Designing a nanobody against N-(5'-phosphoribosyl)anthranilate isomerase

The target, N-(5'-phosphoribosyl)anthranilate isomerase from Staphylococcaceae: MYIKCCGIQSKEALETCDMYHADAIGFIHYPKSRRHVTLTQLEELMATAISADSVAVLVNPTLSLIQDVLNTGIDVIQLHGDESVEYIKTIKQHINGIRLFKALPATEHIGQIIAAYKQCDIERFIIDTPSKQYGGTGQSFDWELLNQIHGDVDYLIAGGMTLNKIQTLNRKGYHNEGYDISSGIETDGQKDIQKIKTLLTTLKG

The starting binder, a 115-residue nanobody (VHH): QLQLVESGGGLVQAGGSMRLSCAASRNILAYPMGWHRQAPGKQRELVAKIGIFGTDYADSVKGRFTISRDNTKNTVYLQMNSLKVEDTAVYYCAAADGALDFDYWGQGTQVTVSS

Structure prediction before any mutation:
Amino acid sequence: MYIKCCGIQSKEALETCDMYHADAIGFIHYPKSRRHVTLTQLEELMATAISADSVAVLVNPTLSLIQDVLNTGIDVIQLHGDESVEYIKTIKQHINGIRLFKALPATEHIGQIIAAYKQCDIERFIIDTPSKQYGGTGQSFDWELLNQIHGDVDYLIAGGMTLNKIQTLNRKGYHNEGYDISSGIETDGQKDIQKIKTLLTTLKG
Amino acid sequence: QLQLVESGGGLVQAGGSMRLSCAASRNILAYPMGWHRQAPGKQRELVAKIGIFGTDYADSVKGRFTISRDNTKNTVYLQMNSLKVEDTAVYYCAAADGALDFDYWGQGTQVTVSS
């Protein structure tokens, strides 16, 4: 099971996620997000050696911004905006070997959206609650929409993920690779070390 | 190449309503789509846009105009209500394939709002 802990802003949370075997650790570089980290903060966080995939979450980034983020030592770029299929192809043409995740909204059109984006070499999709605010709302979407996603698609379920919701989703038997968790490991809007430990100990063992 | 064809423009009285359509030659679901307008002697300005995550509007039209799309028809719409004389312009449908770069444009349709 692939577990991504997202919205990390501190060295302590970063080290806890890695020590307890998160598969990916996400950092949001988007000034409108309350979980935003600057490029300077990202450089400082990336000075810690980790085994997990480091993932920077960007919204409608320019090629220049993508390169600046990669120069901090980030492994993966997660595109969380309205980036077009053609723009993703342009990114891959200009930046050899770039690893990309793509966030997609869980709407009644999710099957058609995935079909469009499958033609771009995307490593994983992040299926999240639809919102006018980029970066998600922390609320769950109608999980029956996941029935439109075929078993050959590599995706994580996001949107208000908690340990209880993950356990419920596991019993439903969707073909997801894993989960992307942000608010479900927080208390009062801050990453909660004990919730991170409990979640990862339960899911990663 | 993606081709865009606008229709639905014309003459309308102030306070009236009008709906513009933009037919695309291929699937537009993964393209940010937008409506721009250019009044005489003015620069072209973004009026509304729609992407996979939602819509956004210029302040001058917010609450009066609504952008939408029909993915089965590859068509984008602009519903314009409570029209004002200052809404008089050529309206262009556009599609982006980069960050905020609209690279595909229609021919435009004239909207004239009379007092």

The site centers on the target loop around D82. It takes in a strand carrying A103, L104 and P105, a helix carrying Q112, I113 and Y117, and the acidic E86 on another helix. The nanobody sets CDR2 against the loop and strand, while CDR1 reaches both helices and CDR3 meets E86.

All structures and binding effects described here are computed, and none has been measured. Residues are numbered sequentially along each chain, without an antibody scheme. Every change is to the binder, and each round is built on and compared with the best design so far.

1. G54->S adds a hydroxyl side chain at a CDR2 position that has no consistent contact with the target. The predicted effect on binding is favorable, and the change is kept. S54 hydrogen-bonds to target D82, and binder A30 gains a backbone hydrogen bond with target V85, although binder I52 and F53 lose packing against D82. A small donor probably suits this carboxylate.

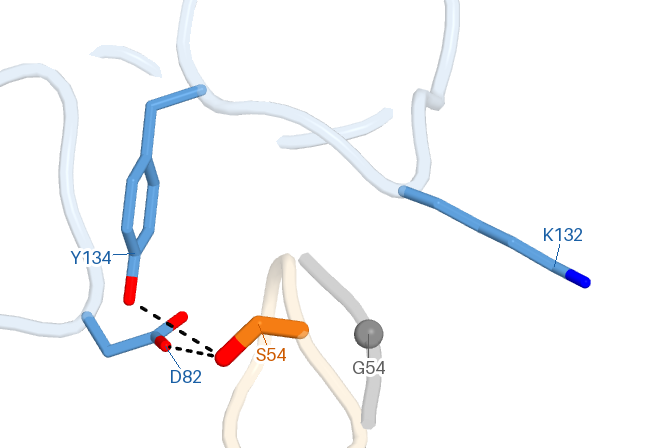
G54->S near target D82, K132 and Y134, with the old side chain gray, the new one orange and target residues blue. In every panel, a dashed line is a polar contact in that particular model; the text goes by what most predictions agree on, which may be fewer bonds.

2. D97->T replaces a CDR3 aspartate that rests against target E86. Predicted binding improves, and T97 is carried forward. It still meets E86 and adds hydrogen bonds involving the backbone with target S84 and Y87. Removing a negative charge beside a glutamate likely relieves repulsion.

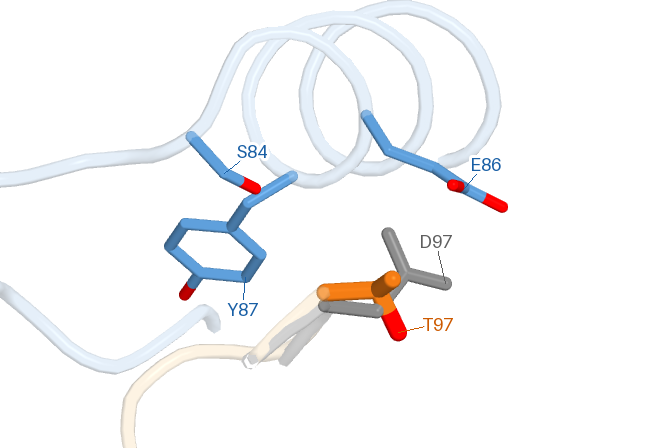
D97->T with target S84, E86 and Y87.

3. F53->I removes a CDR2 ring that lies against target H80, G81, A103, L104 and P105. Following this change, the nanobody is expected to bind less tightly, so F53 stays. Isoleucine keeps the backbone hydrogen bond to target D82 and touches G81 and Y134, but loses the strand. It seems too small to span the surface that the ring covers.

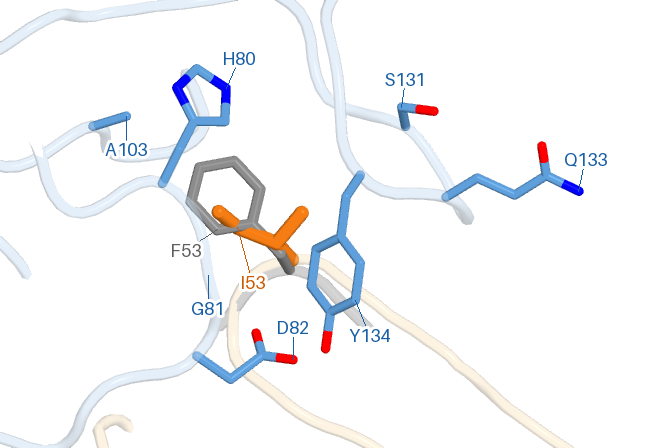
F53->I with target H80, G81, D82, A103 and Y134.

4. P32->Q alters a CDR1 proline seated against target D82 and S84. The computed effect is detrimental, and proline is retained. Glutamine only grazes D82. A flexible polar chain is probably a poor substitute for the compact ring, which may also hold the loop in shape.

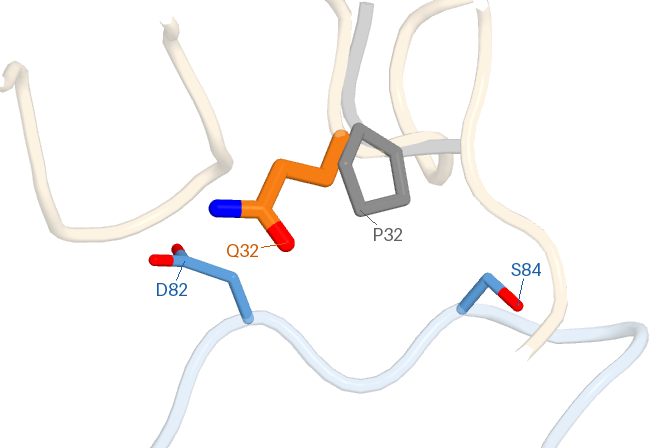
P32->Q with target D82 and S84.

5. G51->E puts an acid in place of a CDR2 glycine that just brushes target D82. Predicted binding deteriorates sharply, and the change is dropped. No reliable bound arrangement emerges, so there are no new contacts to interpret. Crowding and repulsion from D82 are both plausible.

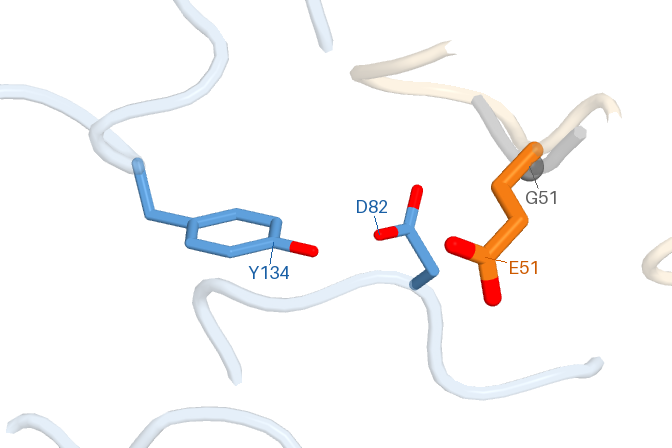
G51->E with target D82 and Y134.

6. L29->I, G51->R and F53->T come together. On the target, the leucine touches Q112 and I113, the glycine skims D82, and the phenylalanine covers the loop and strand. The variant is expected to bind far less tightly and is set aside. It cannot be placed on the target with confidence. No single change can be blamed, although rounds 3 and 5 cast suspicion on positions 53 and 51.

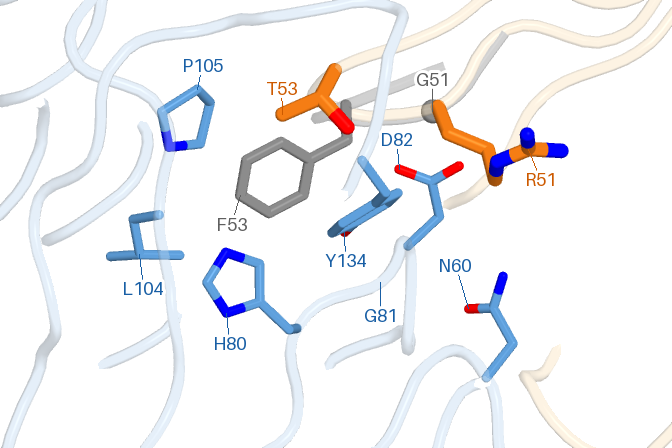
F53->T and G51->R laid onto the earlier design's pose, with target H80, G81, D82, L104 and P105.

7. G51->H brings a ring to the glycine position at the edge of target D82. The modelled effect is strongly detrimental, so G51 remains. Histidine lies against D82 and hydrogen-bonds to target Y117, but D82 loses its packing with binder P32 and its backbone hydrogen bond with binder S54. Variants with acidic, basic and largely neutral residues here all fare badly, which suggests a need for glycine's small size or backbone freedom.

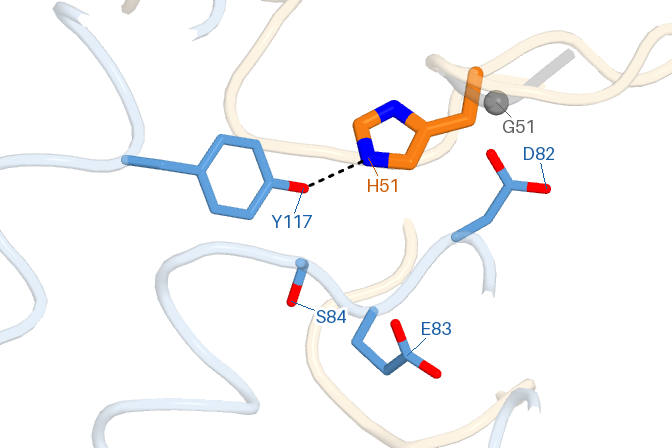
G51->H with target D82, E83, S84 and Y117.

8. A99->P changes a CDR3 alanine in contact with target Y87. Predicted binding holds about steady, and the change is not adopted in this round. Proline touches target T62 as well as Y87, and binder Y104 gains a hydrogen bond to target E86. The contacts do not explain why these additions bring no clear benefit.

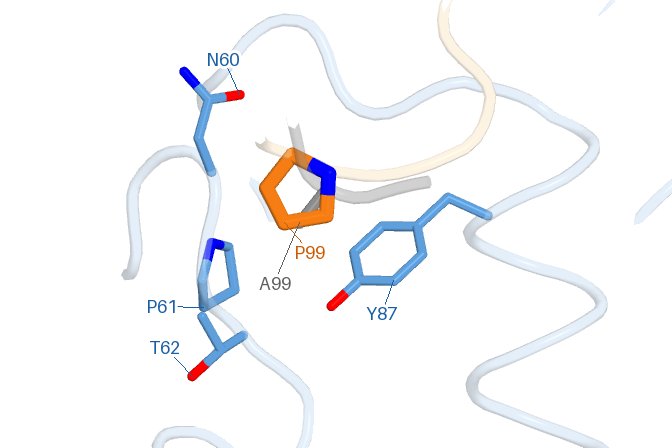
A99->P with target N60, P61, T62 and Y87.

9. I52->V shortens a CDR2 residue that sits against target P105 and Y117 and makes a backbone hydrogen bond to D82. The nanobody is now expected to bind less tightly, so I52 stays. Valine keeps that bond and P105, but trades Y117 for packing against target D82 and I113. Isoleucine's extra carbon probably fills this hydrophobic space better.

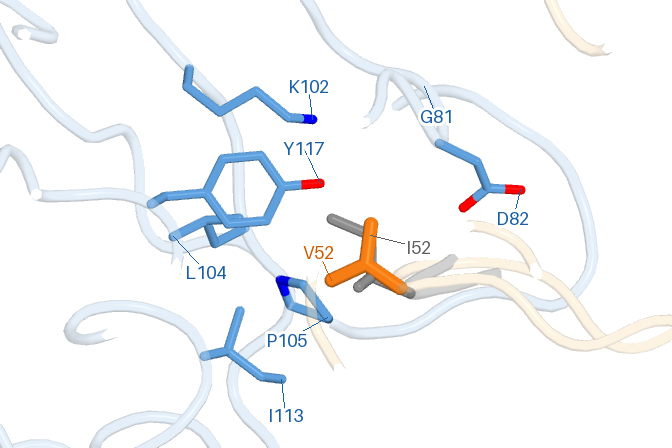
I52->V with target D82, P105, I113 and Y117.

10. Y31->R replaces a CDR1 tyrosine in only light contact with target S84 and E86. The predicted effect is unfavorable, and the change is discarded. Arginine forms a salt bridge with E86, but among other shifts binder A30 loses its hold on target V85, and binder A99 leaves target Y87. Accommodating the long side chain may cost more than the charge pair returns.

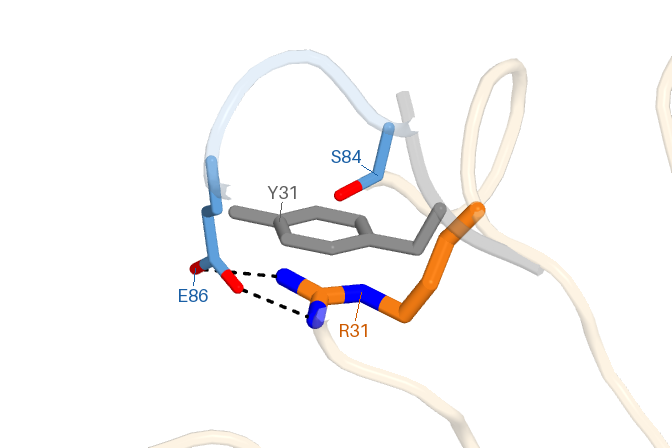
Y31->R with target S84 and E86.

11. L29->V trims the CDR1 leucine lying on target Q112 and I113. Computed binding is about unchanged, and the best design so far stands. Valine keeps I113 and loses Q112, while binder A30 picks up target Y117. A smaller hydrophobic residue appears sufficient here.

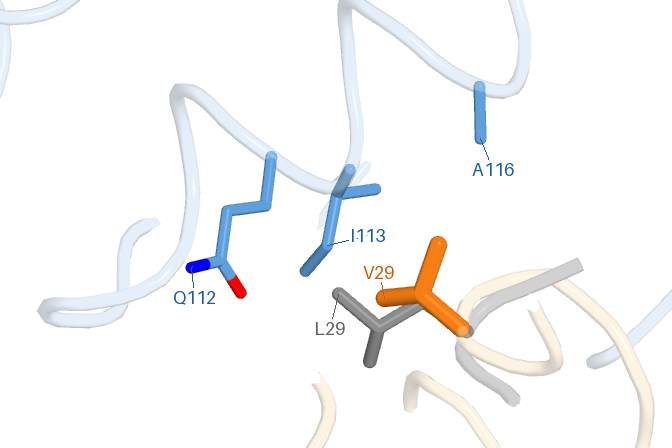
L29->V with target Q112, I113 and A116.

12. L29->I, Y31->N and A99->P are combined. On the target, the leucine meets Q112 and I113, the tyrosine grazes S84 and E86, and the alanine meets Y87. This variant is expected to bind more tightly, and all three changes are carried forward. I29 and P99 keep their predecessors' partners, N31 hydrogen-bonds to target E86, and binder A30 shifts from target V85 to Y117. The short amide is a plausible contributor, since P99 alone makes little difference, but this round cannot assign the credit.

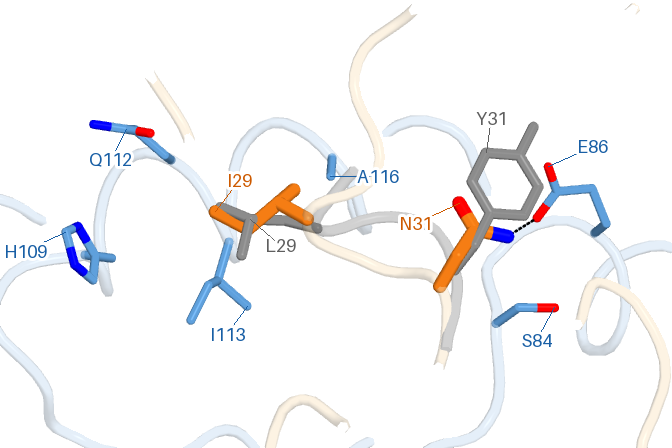
L29->I and Y31->N with target S84, E86, Q112 and I113.

13. I29->K introduces a charge where isoleucine rests on target Q112 and I113. The predicted effect is severely detrimental, so I29 is kept. Lysine loses I113 and makes only glancing contact with target Q112 and A116. Since leucine, valine and isoleucine are all tolerated, this helix face probably needs a nonpolar partner.

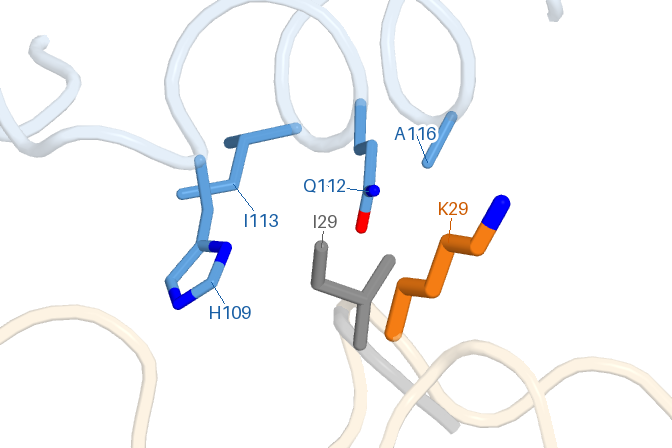
I29->K with target H109, Q112, I113 and A116.

14. A30->V, N31->Y and S54->G enlarge the alanine beside target Y117 and restore the starting residues at positions that hydrogen-bond to target E86 and D82. Modelled binding falls steeply, and none is kept. V30 touches target V85 and Y117, but Y31 hardly reaches E86 and G54 has no lasting contact. The lost hydrogen bonds are a likely cause, consistent with round 1, though valine may contribute.

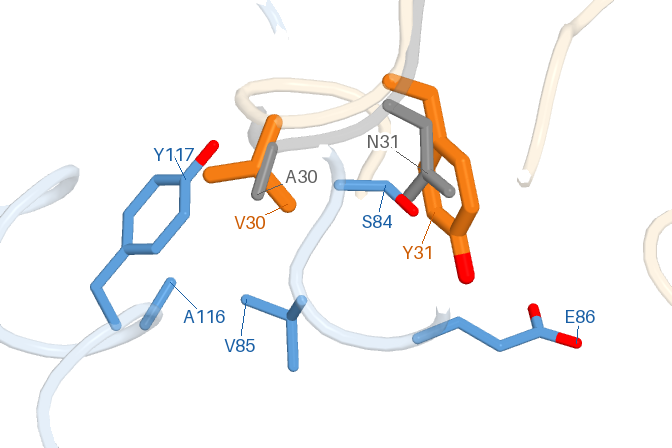
A30->V and N31->Y with target S84, V85, E86 and Y117.

15. N31->M, P32->T and I52->V alter the residues that meet target E86, D82, and P105 with Y117, respectively. The resulting nanobody is expected to bind less tightly and is not taken further. M31 cannot supply the hydrogen bond to E86, and T32 only skims D82, while V52 keeps isoleucine's partners. The loss may be shared, as single changes at positions 32 and 52 are also unfavorable.

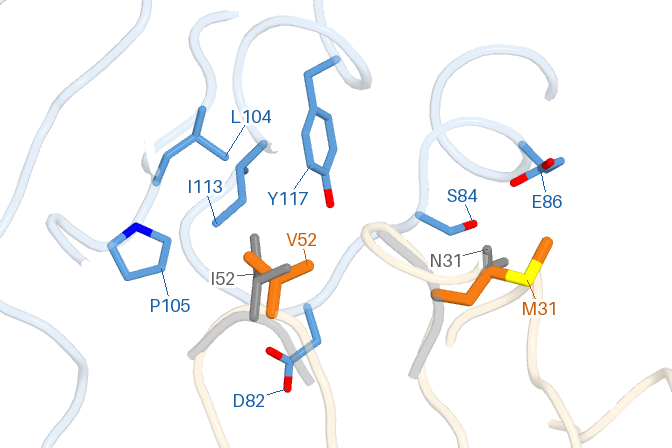
I52->V and N31->M with target D82, E86, P105 and Y117.

16. A30->R, S54->N and T97->N replace the alanine against target Y117, the serine bonded to target D82, and the threonine at target S84 and E86. The computed effect is strongly unfavorable, and the set is rejected. R30 engages target V85 and forms a salt bridge with E86, but lies near the positive K89 of the target. N54 leaves D82 for target Y134, and binder N31 loses its bond to E86. Charge repulsion and lost hydrogen bonds could both matter.

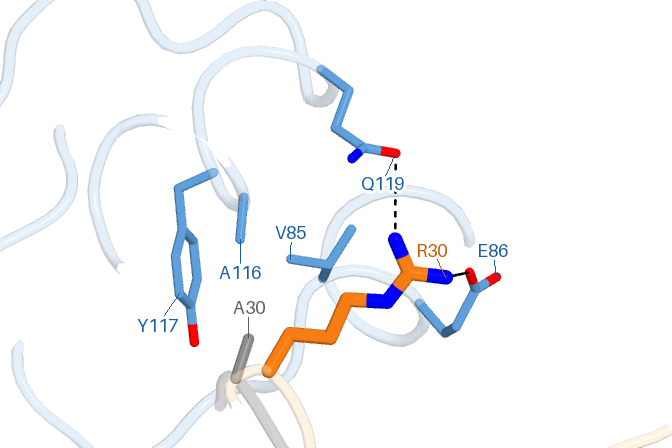
A30->R with target V85, E86, A116 and Y117.

17. T97->N is made alone, replacing the threonine that touches target E86 and has a backbone hydrogen bond to S84. Predicted binding stays about level, and T97 remains. Asparagine preserves these contacts, and binder P99 adds target N60 and T62. This suggests that the loss in round 16 comes mainly from position 30 or 54, and the gain in round 2 from removing the charge.

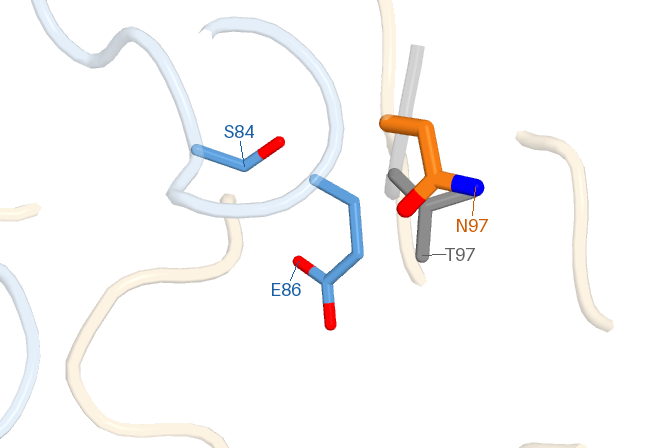
T97->N with target S84 and E86.

18. L100->I reshapes a CDR3 side chain with no persistent target contact. The nanobody is expected to bind about as tightly as before, and L100 stays. Isoleucine merely brushes target T62, so this position is probably peripheral.

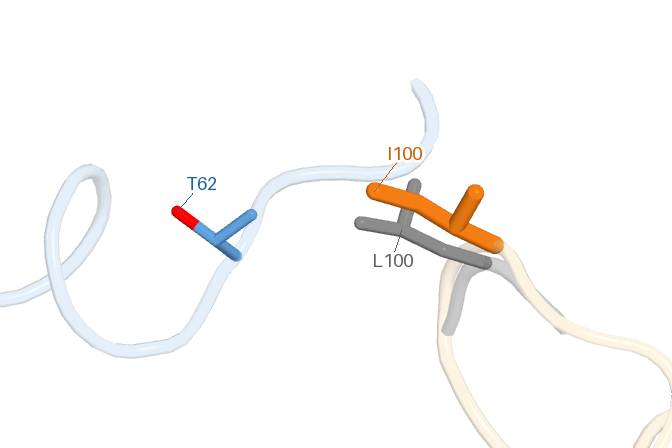
L100->I with target T62.

The best design overall comes from round 12 and carries L29->I, Y31->N, G54->S, D97->T and A99->P. It is predicted to bind far better than the starting nanobody, and its interface is modelled with confidence.

Its sequence: QLQLVESGGGLVQAGGSMRLSCAASRNIIANPMGWHRQAPGKQRELVAKIGIFSTDYADSVKGRFTISRDNTKNTVYLQMNSLKVEDTAVYYCAAATGPLDFDYWGQGTQVTVSS

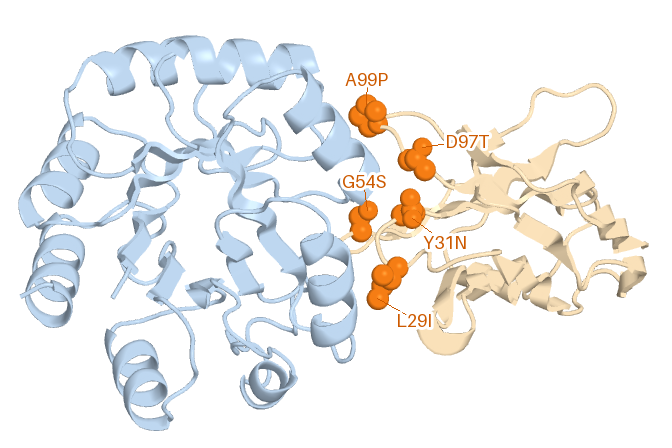
The whole final complex, with the target pale blue, the binder pale orange and the side chains that differ from the start as orange spheres.

Against this target, the predictions favor a close fit around D82 and the neighboring strand. In the binder, that means glycine at 51, isoleucine at 52, an aromatic ring at 53, a small donor such as serine at 54, and proline at 32. The target's I113 and Y117 are well served by an aliphatic residue at binder position 29 and alanine at 30.

Around target E86, the favored design keeps the starting salt bridge from binder R26 and places short, neutral polar residues at 31 and 97, though N31 is only ever assessed alongside other changes. Either alanine or proline at binder position 99 can cover target Y87. The predictions argue against bulk at 51, smaller side chains at 52 and 53, lysine at 29 and an acid at 97. They also give no support to arginine at 30 or 31, where a new salt bridge comes with the loss of existing contacts.